Reading a Nanobody Interface, Substitution by Substitution

Target, the DUF2007 domain-containing protein from Butyricicoccus pullicaecorum: MLFDKREVFVSYSERDLYQMQHALEQAGIDYVIRQKDIRPHGGARMRWGGNQDAAIEYRILVDKKDEEQARHVIGRC
Starting binder, a nanobody of 123 residues: QVKLEESGGGSVQAGGSLRLSCAASGHIENVLETGWFRQVPGKEREGVARIDRRDGTTWYADSVRDRFTISQDNAKNTVYLQMNSLKLEDTAIYYCTLLMYLGGSPRHELEVWGQGTQVTVSS

The predicted pose of the binder on its target:
């Protein structure tokens, strides 16, 4: 589960994530999106006003057999 | 929001045992996997043990196989790590992890980490 897929994209932006999802879907590549809140993990967090949603890490993972094709598709974006 | 809290860490002499607990709270739905990672300061985190929550399959790092046992109590949303025959090299910060589907979608997963609990093994 955590160890059996290949990470092909990481972003802290939902806009970039949406663009890559669309590209992978058009290429017919199966994927999952995994997100993690990196703010509470292990540390003090500097806070400077406003909403701090930028502390969410988004990853796109694919099966090993699709890794090269997925990286190629993502690279054209 | 889903939160994980580890407990049960501490100091023990080599050859001793400890049992770590990890309590999950919040909106917990469709859990895929729970597990433990550890990190020695200055090194990368390494996986220690995990349970696939759908079929109960377990996995252990070779360095802990036959000494550590992962288990779970689904009624309490709690996962445990029984650590026996502890060695100096088991000294680390131990983190509980949880992977679940987000928003009911099989394409979206949420990865949650606890704050960590220190385990120190001395000779």
């Amino acid at each position: 589960m955590l160890f059996d897929k290949r990470e092909v994209f990481v972003s802290y932006s939902e806009r970039d994530l949406y663009q890559m999802q669309h590209a992978l879907e058009q290429a017919g590549i199966d994927y999952v999106i995994r997100q993690k809140d990196i703010r509470p993990h292990g540390g003090a967090r500097m806070r400077w006003g406003g909403n701090q949603d930028a502390a969410i890490e988004y990853r796109i993972l694919v099966d090993k057999k699709d890794e090269e094709q997925a990286r190629h598709v993502i690279g054209r974006c | 929001q889903v939160k994980l809290e580890e407990s049960g860490g501490g100091s023990v002499q080599a050859g001793g045992s400890l049992r770590l607990s990890c309590a999950a709270s919040g909106h917990i739905e469709n859990v895929l996997e729970t597990g433990w990672f550890r990190q020695v300061p200055g090194k990368e985190r390494e996986g220690v043990a995990r349970i696939d929550r759908r079929d109960g399959t377990t996995w252990y790092a070779d360095s802990v196989r036959d000494r550590f046992t992962i288990s779970q109590d689904n009624a309490k949303n709690t996962v445990y790590l029984q650590m026996n025959s502890l060695k100096l090299e088991d000294t680390a910060i131990y983190y509980c992890t949880l992977l679940m589907y987000l928003g009911g979608s099989p394409r979206h997963e949420l990865e949650v980490w606890g704050q960590g609990t220190q385990v120190t093994v001395s000779s």

Every structure and every binding outcome described here comes from computer prediction; none was measured in a laboratory. Residues are numbered sequentially along each chain, not by an antibody scheme.

In the starting model, the binder lies against an exposed stretch of the target, Tyr31 to Lys36, and the loop at its start, Met1 to Phe3. Most contacts come from the binder's third loop, CDR3. There, Arg107, Glu109 and Glu111 pair backbone to backbone with the target's Ile33 and Gln35, much as neighboring strands do in a sheet. Glu109 also forms a salt bridge with the target's Arg34, and Glu111 one with its Lys36. Leu99, Leu102 and Leu110 add nonpolar contacts. Away from CDR3, the binder's Glu33 touches Leu2, while Phe37, Arg50 and Trp59 gather around Phe3. Each step below changes one binder residue in the reference, the best design so far.

What happens when H108R replaces a histidine in CDR3 that rests against the target's Ile33? Predicted affinity increases, plainly, so the reference now carries Arg108. The arginine keeps the contact with Ile33 and adds a salt bridge with the target's Glu14 and a hydrogen bond to Gln35. The likely reason is charge: a long, positive side chain suits an acidic neighbor.

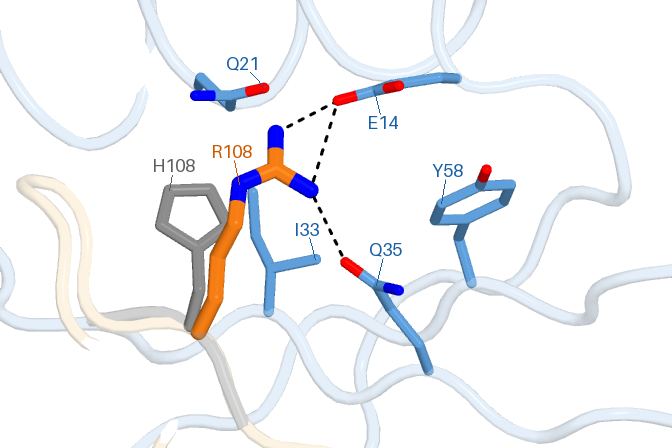
Close-up of H108R, with the old side chain in gray, the new one in orange and the target's Glu14, Gln21, Ile33, Gln35 and Tyr58 in blue. Only one of the repeated predictions is pictured each time, with dashes for its possible hydrogen bonds; a bond that most other predictions lack is treated as absent in the text.

Arg108 now touches Glu14, Ile33 and Gln35. Would a greasy side chain there, R108L, do as well? It comes out far behind in the prediction, and the reference keeps its arginine. Leu108 still lies against Ile33 and Gln35, but it has no charge to offer Glu14. Losing that ionic partner probably costs more than the remaining nonpolar contact returns.

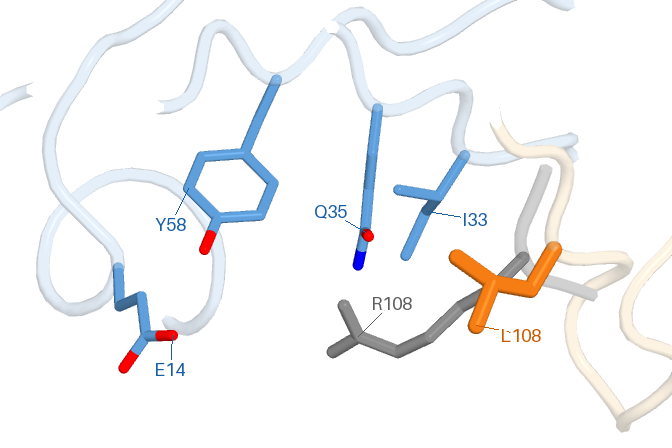
Close-up of R108L, with the target's Glu14, Ile33, Gln35 and Tyr58.

Next is CDR1, where Ile28 has no lasting contact with the target. What does the smaller, more polar threonine of I28T do? Predicted affinity stays about level, so the reference is unchanged. Thr28 makes no lasting contact either. Elsewhere, the binder's Glu33 regains Leu2 and Phe37 regains Phe3, while Glu109 no longer packs against Arg34. A residue this far from the target probably has little direct say.

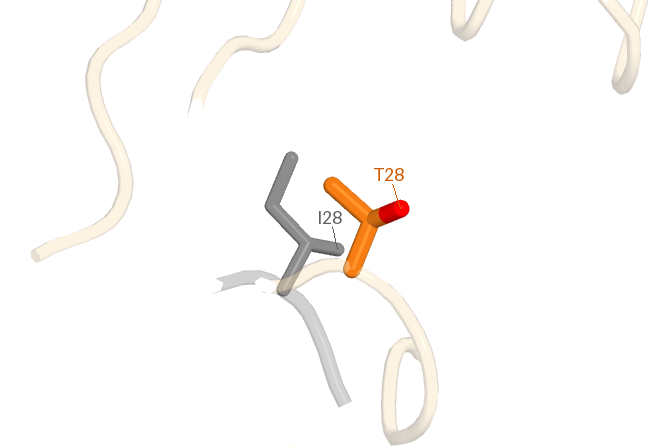
Close-up of I28T, where no target residue is close enough to be drawn.

Leu32, also in CDR1, likewise lacks a steady target contact. Does L32E, which puts a negative charge there, matter? The substitution is expected to bind about as well as the reference, which stays as it was. Glu32 finds no partner on the target. Around it, Glu33, Phe37 and Leu99 gain contacts with Leu2, Phe3 and Met1, while Glu109 and Glu111 lose packing on Val32 and Lys36. These gains and losses may roughly cancel.

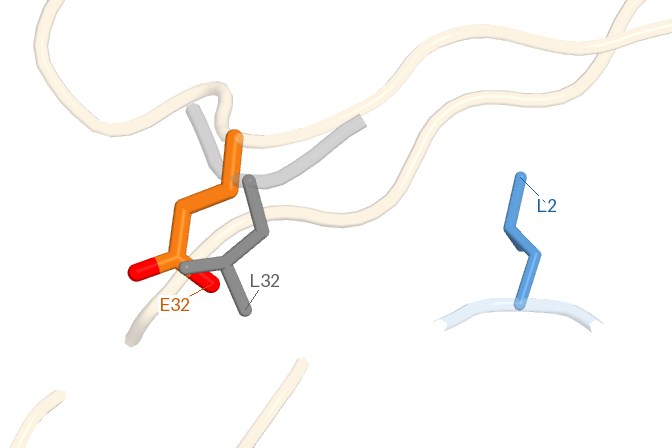
Close-up of L32E, with the target's Leu2.

Back in CDR3, Arg107 packs against the target's Val32 and pairs through its backbone with Ile33. Can an aromatic ring take over in R107Y? This one is expected to be a weaker binder, by a plain margin, and Arg107 stays. Yet Tyr107 keeps both contacts, and Glu33 and Phe37 even gain some with Leu2 and Phe3. The listed contacts therefore do not explain the drop.

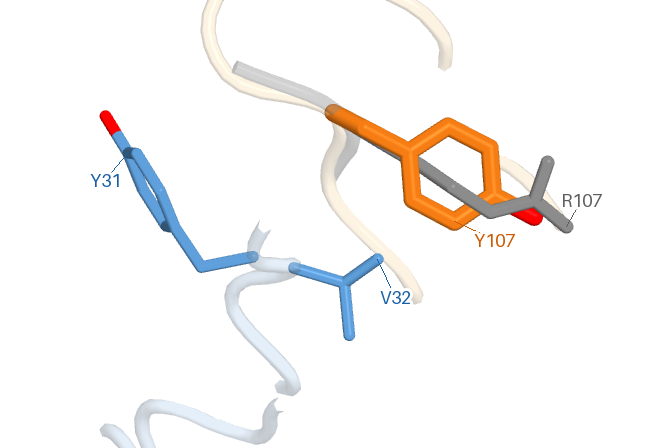
Close-up of R107Y, with the target's Tyr31 and Val32.

Leu102 sits further back in CDR3 and only grazes the target's Gln35. What if L102E makes it acidic? The substitution is predicted to diminish binding, again plainly, and is not kept. Glu102 has no lasting contact of its own, and the salt bridge between the binder's Arg108 and Glu14 disappears. One possible reason is that a new negative charge in the loop disturbs Arg108, which is positive.

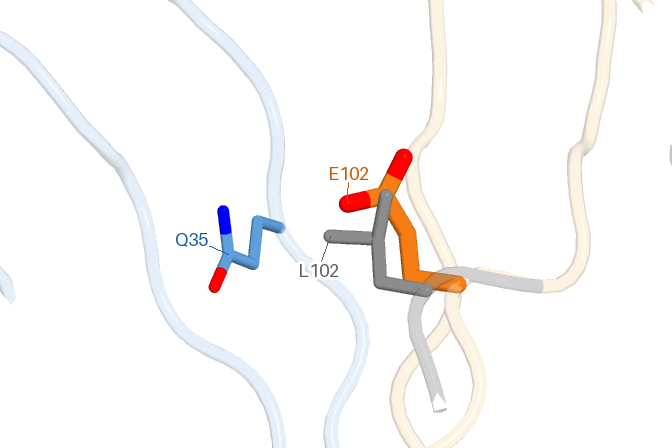
Close-up of L102E, with the target's Gln35.

Leu99, near the start of CDR3, packs against the target's Arg34. Since arginine is positive, is the acid in L99E a better match? Predicted affinity decreases sharply, and the leucine stays. Glu99 does form a salt bridge with Arg34, but Arg108 loses its own with Glu14. A charge match at one spot evidently does not secure the whole interface; the lost ionic contact probably contributes to the fall.

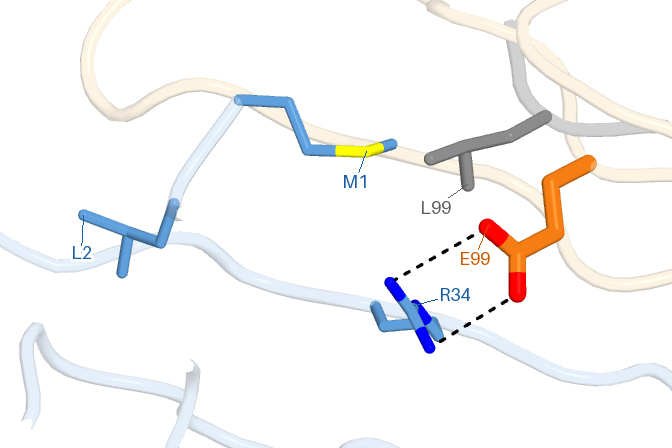
Close-up of L99E, with the target's Met1, Leu2 and Arg34.

What if position 99 stays nonpolar but grows larger, as in L99F? The leucine it replaces has the same contact with Arg34 as before. The phenylalanine version falls far behind in the prediction, so the reference holds. Phe99 still packs on Arg34, but Arg108 again loses Glu14, and Glu111 loses a salt bridge with the target's Arg59. The bulkier ring may push these neighbors out of place.

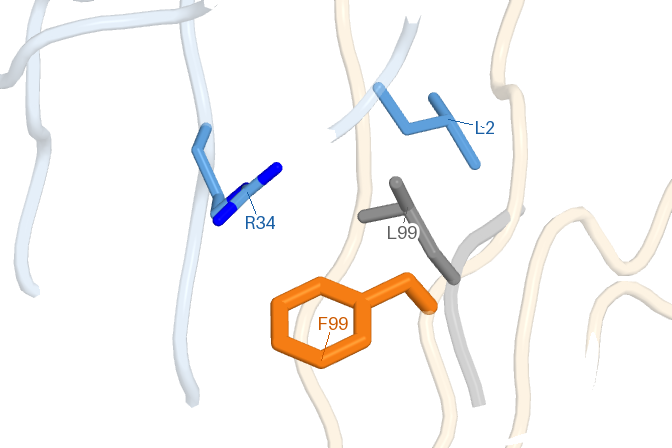
Close-up of L99F, with the target's Leu2 and Arg34.

Asp52 belongs to CDR2 and just reaches the target's Met1. Would D52I, trading the charge for a nonpolar side chain, change much beside that nonpolar loop? Binding is predicted to be about the same, and Asp52 remains. Ile52 makes only a faint contact, now with Phe3. With so little touching before or after, a small effect is unsurprising.

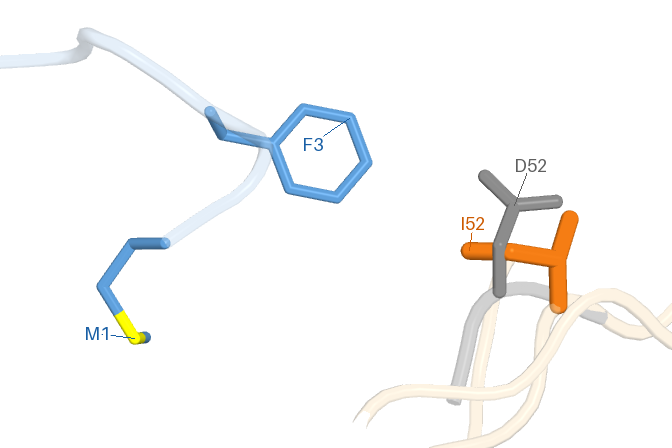
Close-up of D52I, with the target's Met1 and Phe3.

Tyrosine is aromatic but carries a polar hydroxyl group. Does L99Y suit the place where Leu99 rests on Arg34? It is expected to be a weaker binder, though the drop is plain rather than large, and Leu99 stays. Tyr99 keeps the contact with Arg34, and Glu33 gains one with Leu2, but the Arg108 to Glu14 salt bridge is missing once more. As with phenylalanine, size is a likely culprit.

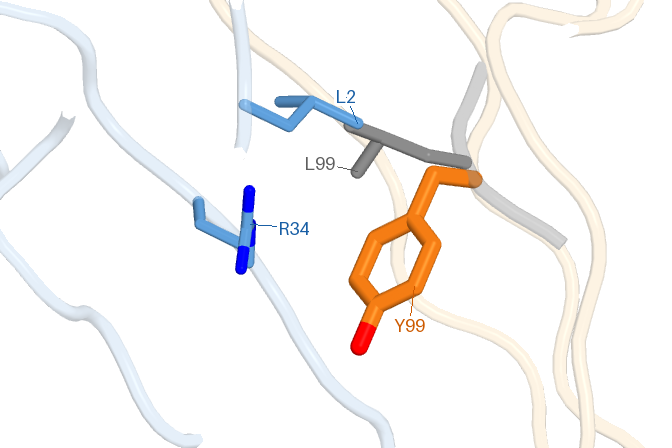
Close-up of L99Y, with the target's Leu2 and Arg34.

Leu110 packs on the target's Gln35 and sits between Glu109 and Glu111, both of which pair with the target through their backbones. What does proline do here, in L110P? Predicted affinity falls by a large amount, and the substitution is dropped. The model gives no trustworthy placement for this variant, so its contacts cannot be read. Proline's rigid ring probably disturbs the backbone that its neighbors rely on.

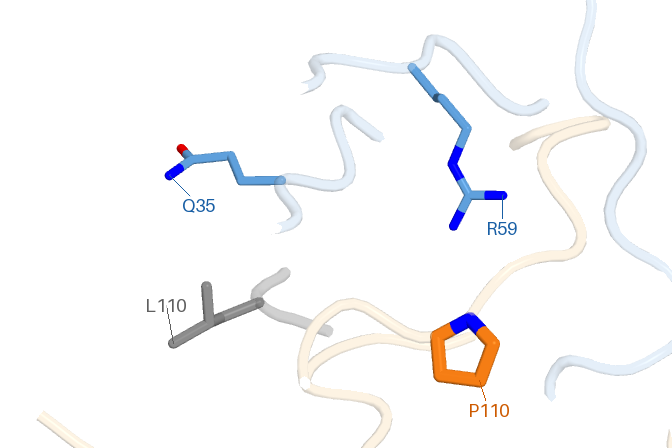
Close-up of L110P, laid onto the earlier design's pose, with the target's Gln35 and Arg59.

How much of Leu110's contact with Gln35 is actually needed? L110A trims the side chain and leaves an ordinary backbone. The prediction shows no clear change, so the reference keeps leucine. Ala110 only skims Gln35, while Leu102 now packs there, and Glu33 and Phe37 pick up Leu2 and Phe3. The lost bulk may be made good by these neighbors.

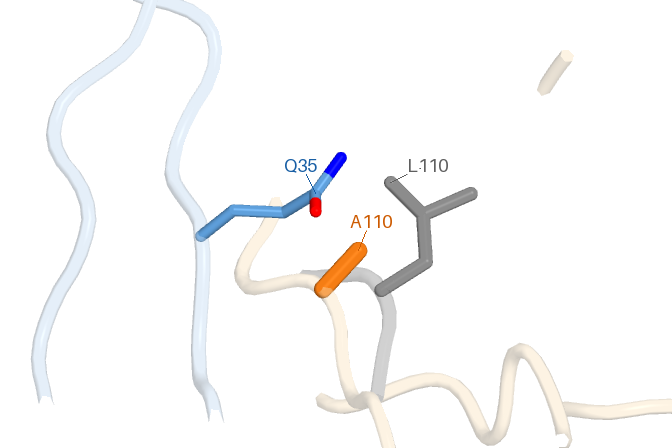
Close-up of L110A, with the target's Gln35.

Glu109 does several jobs: it packs on Val32 and Arg34, forms a salt bridge with Arg34, and pairs through its backbone with Ile33 and Gln35. What is left when E109Q removes its charge? Predicted binding is about equal, and Glu109 stays in the reference. The binder settles into a different pose, where Gln109 packs on Val32 and its backbone pairs with Tyr31 and Ile33. The neutral side chain cannot keep the salt bridge, but the new backbone pairing may compensate.

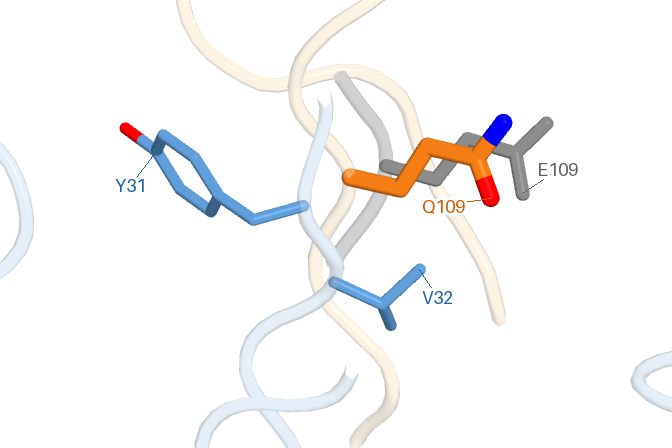
Close-up of E109Q, with the old binder laid onto the new pose and the target's Tyr31 and Val32.

Thr58, in CDR2, lightly touches the target's Met1. Does T58V, similar in size but without the hydroxyl group, improve matters? The two are predicted to bind about equally well, and threonine is retained. Val58 has no lasting contact with the target. The original touch was so slight that little was probably at stake.

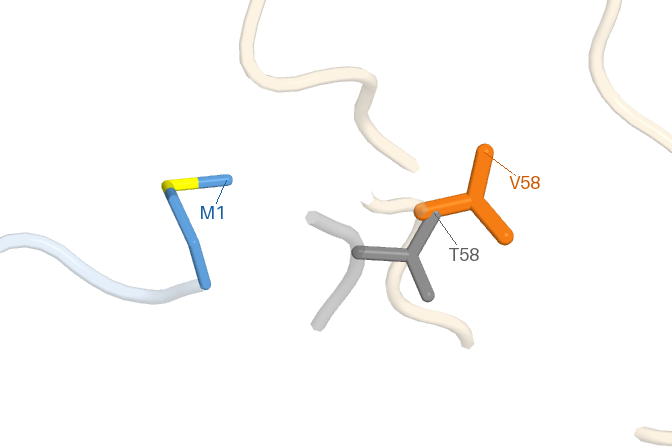
Close-up of T58V, with the target's Met1.

Asp52 returns, still only brushing Met1. What follows from D52N, which removes the charge but keeps the side chain polar and nearly the same size? This substitution is predicted to boost binding, by a plain margin, so the reference now carries both Arg108 and Asn52. Asn52 itself holds no steady contact. The pose shifts, though: Glu111 gains a salt bridge with Arg34 and gives up packing on Lys36, and Glu109 stops packing on Arg34. The new ionic contact may help, but why asparagine should bring it about is not clear from the contacts. Removing the charge is not enough by itself, since isoleucine did that too.

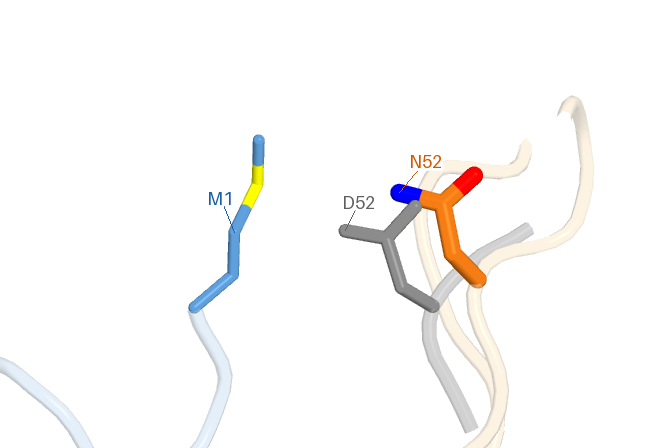
Close-up of D52N, with the target's Met1.

Pro106 leads into the pairing stretch of CDR3 and packs on the target's Tyr31 and Ile33. Would the larger, aromatic side chain of P106F grip better? It comes out far behind in the prediction, and proline stays. Phe106 ends up against Glu25 and Gly28 instead, and Glu111 touches Leu2. The ring is probably too large for the place proline occupied.

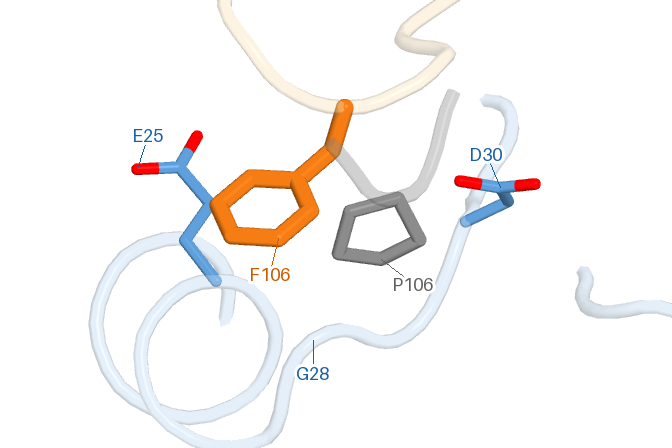
Close-up of P106F, with the old binder laid onto the new pose and the target's Glu25, Gly28 and Asp30.

Could a shorter, uncharged but polar residue stand in for Arg108, with its contacts to Glu14, Ile33 and Gln35? R108N asks exactly that. Predicted affinity drops by a large amount, and the arginine remains. Asn108 packs on Tyr31 and keeps none of the three earlier contacts. Polarity alone seems insufficient here; reach and positive charge both appear to matter.

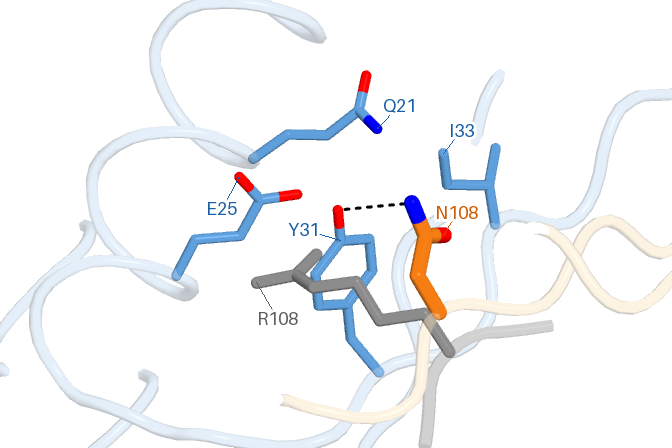
Close-up of R108N, with the old binder laid onto the new pose and the target's Gln21, Glu25, Tyr31 and Ile33.

Thr97, at the base of CDR3, has no steady contact with the target. Does it matter, then, if T97D makes it negative? The variant is expected to be a plainly weaker binder, and the reference keeps threonine. Asp97 does not touch the target either, but the pose shifts: Glu109 packs on Arg34, while Glu111 loses both its packing and its salt bridge there. That lost ionic contact is a likely part of the cost.

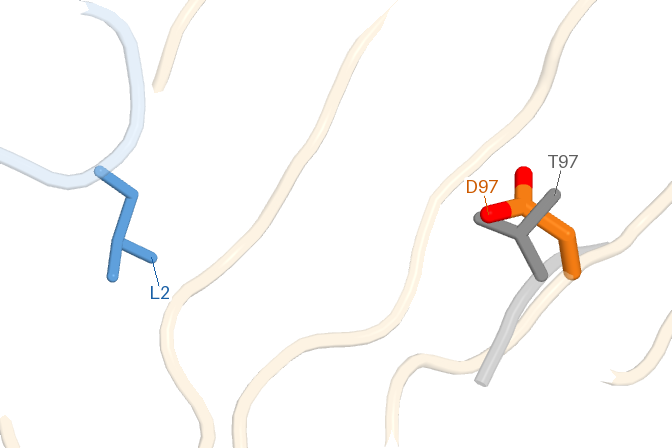
Close-up of T97D, with the target's Leu2.

The best design overall is therefore the starting nanobody with two substitutions, H108R and D52N. It is predicted to bind far better than the start, though confidence in its modeled interface is only moderate. Final binder: QVKLEESGGGSVQAGGSLRLSCAASGHIENVLETGWFRQVPGKEREGVARINRRDGTTWYADSVRDRFTISQDNAKNTVYLQMNSLKLEDTAIYYCTLLMYLGGSPRRELEVWGQGTQVTVSS

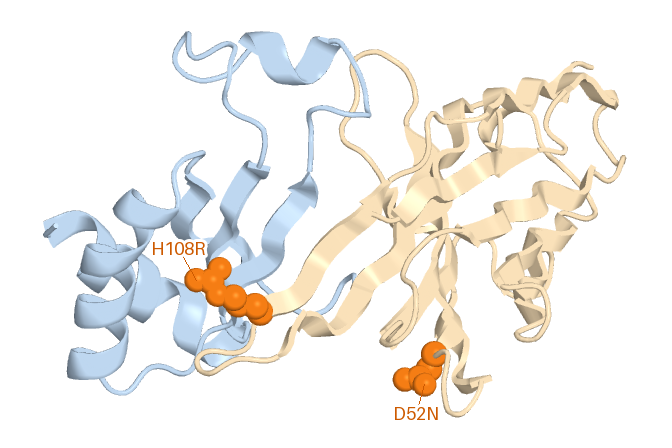
The whole final complex, with the target in pale blue, the binder in pale orange and the side chains that differ from the start as orange spheres.

What does this target want from a binder? The predictions favor a CDR3 that pairs with the stretch around Ile33 and Gln35 and places charges opposite the target's own. Position 108 needs a long, positive side chain that reaches Glu14; histidine, leucine and asparagine all fare worse. Position 99 favors leucine over an acid or a larger ring, even when contact with Arg34 survives. Position 106 favors compact proline over phenylalanine, and position 107 favors arginine over tyrosine, for reasons the contacts leave open.

Position 110 tolerates alanine but not proline, so an undisturbed backbone seems to matter more than bulk. Acids at 109 and 111 face the positive Arg34 and Arg59, yet glutamine at 109 does about as well in a different pose, and 111 was never varied. At position 52, asparagine is favored over aspartate and isoleucine, without a clear contact to explain it. Positions 28, 32 and 58 accepted the single change tried at each with little effect.

What to avoid follows from this: new negative charges at 97, 99 or 102, large rings at 99 or 106, and proline within the pairing stretch at 110. The binder's Arg45 also lies near the target's Lys36, a pairing of like charges that no step tested. The broader lesson is to judge a substitution by the whole interface, because a new contact at one position can accompany a costlier loss at another.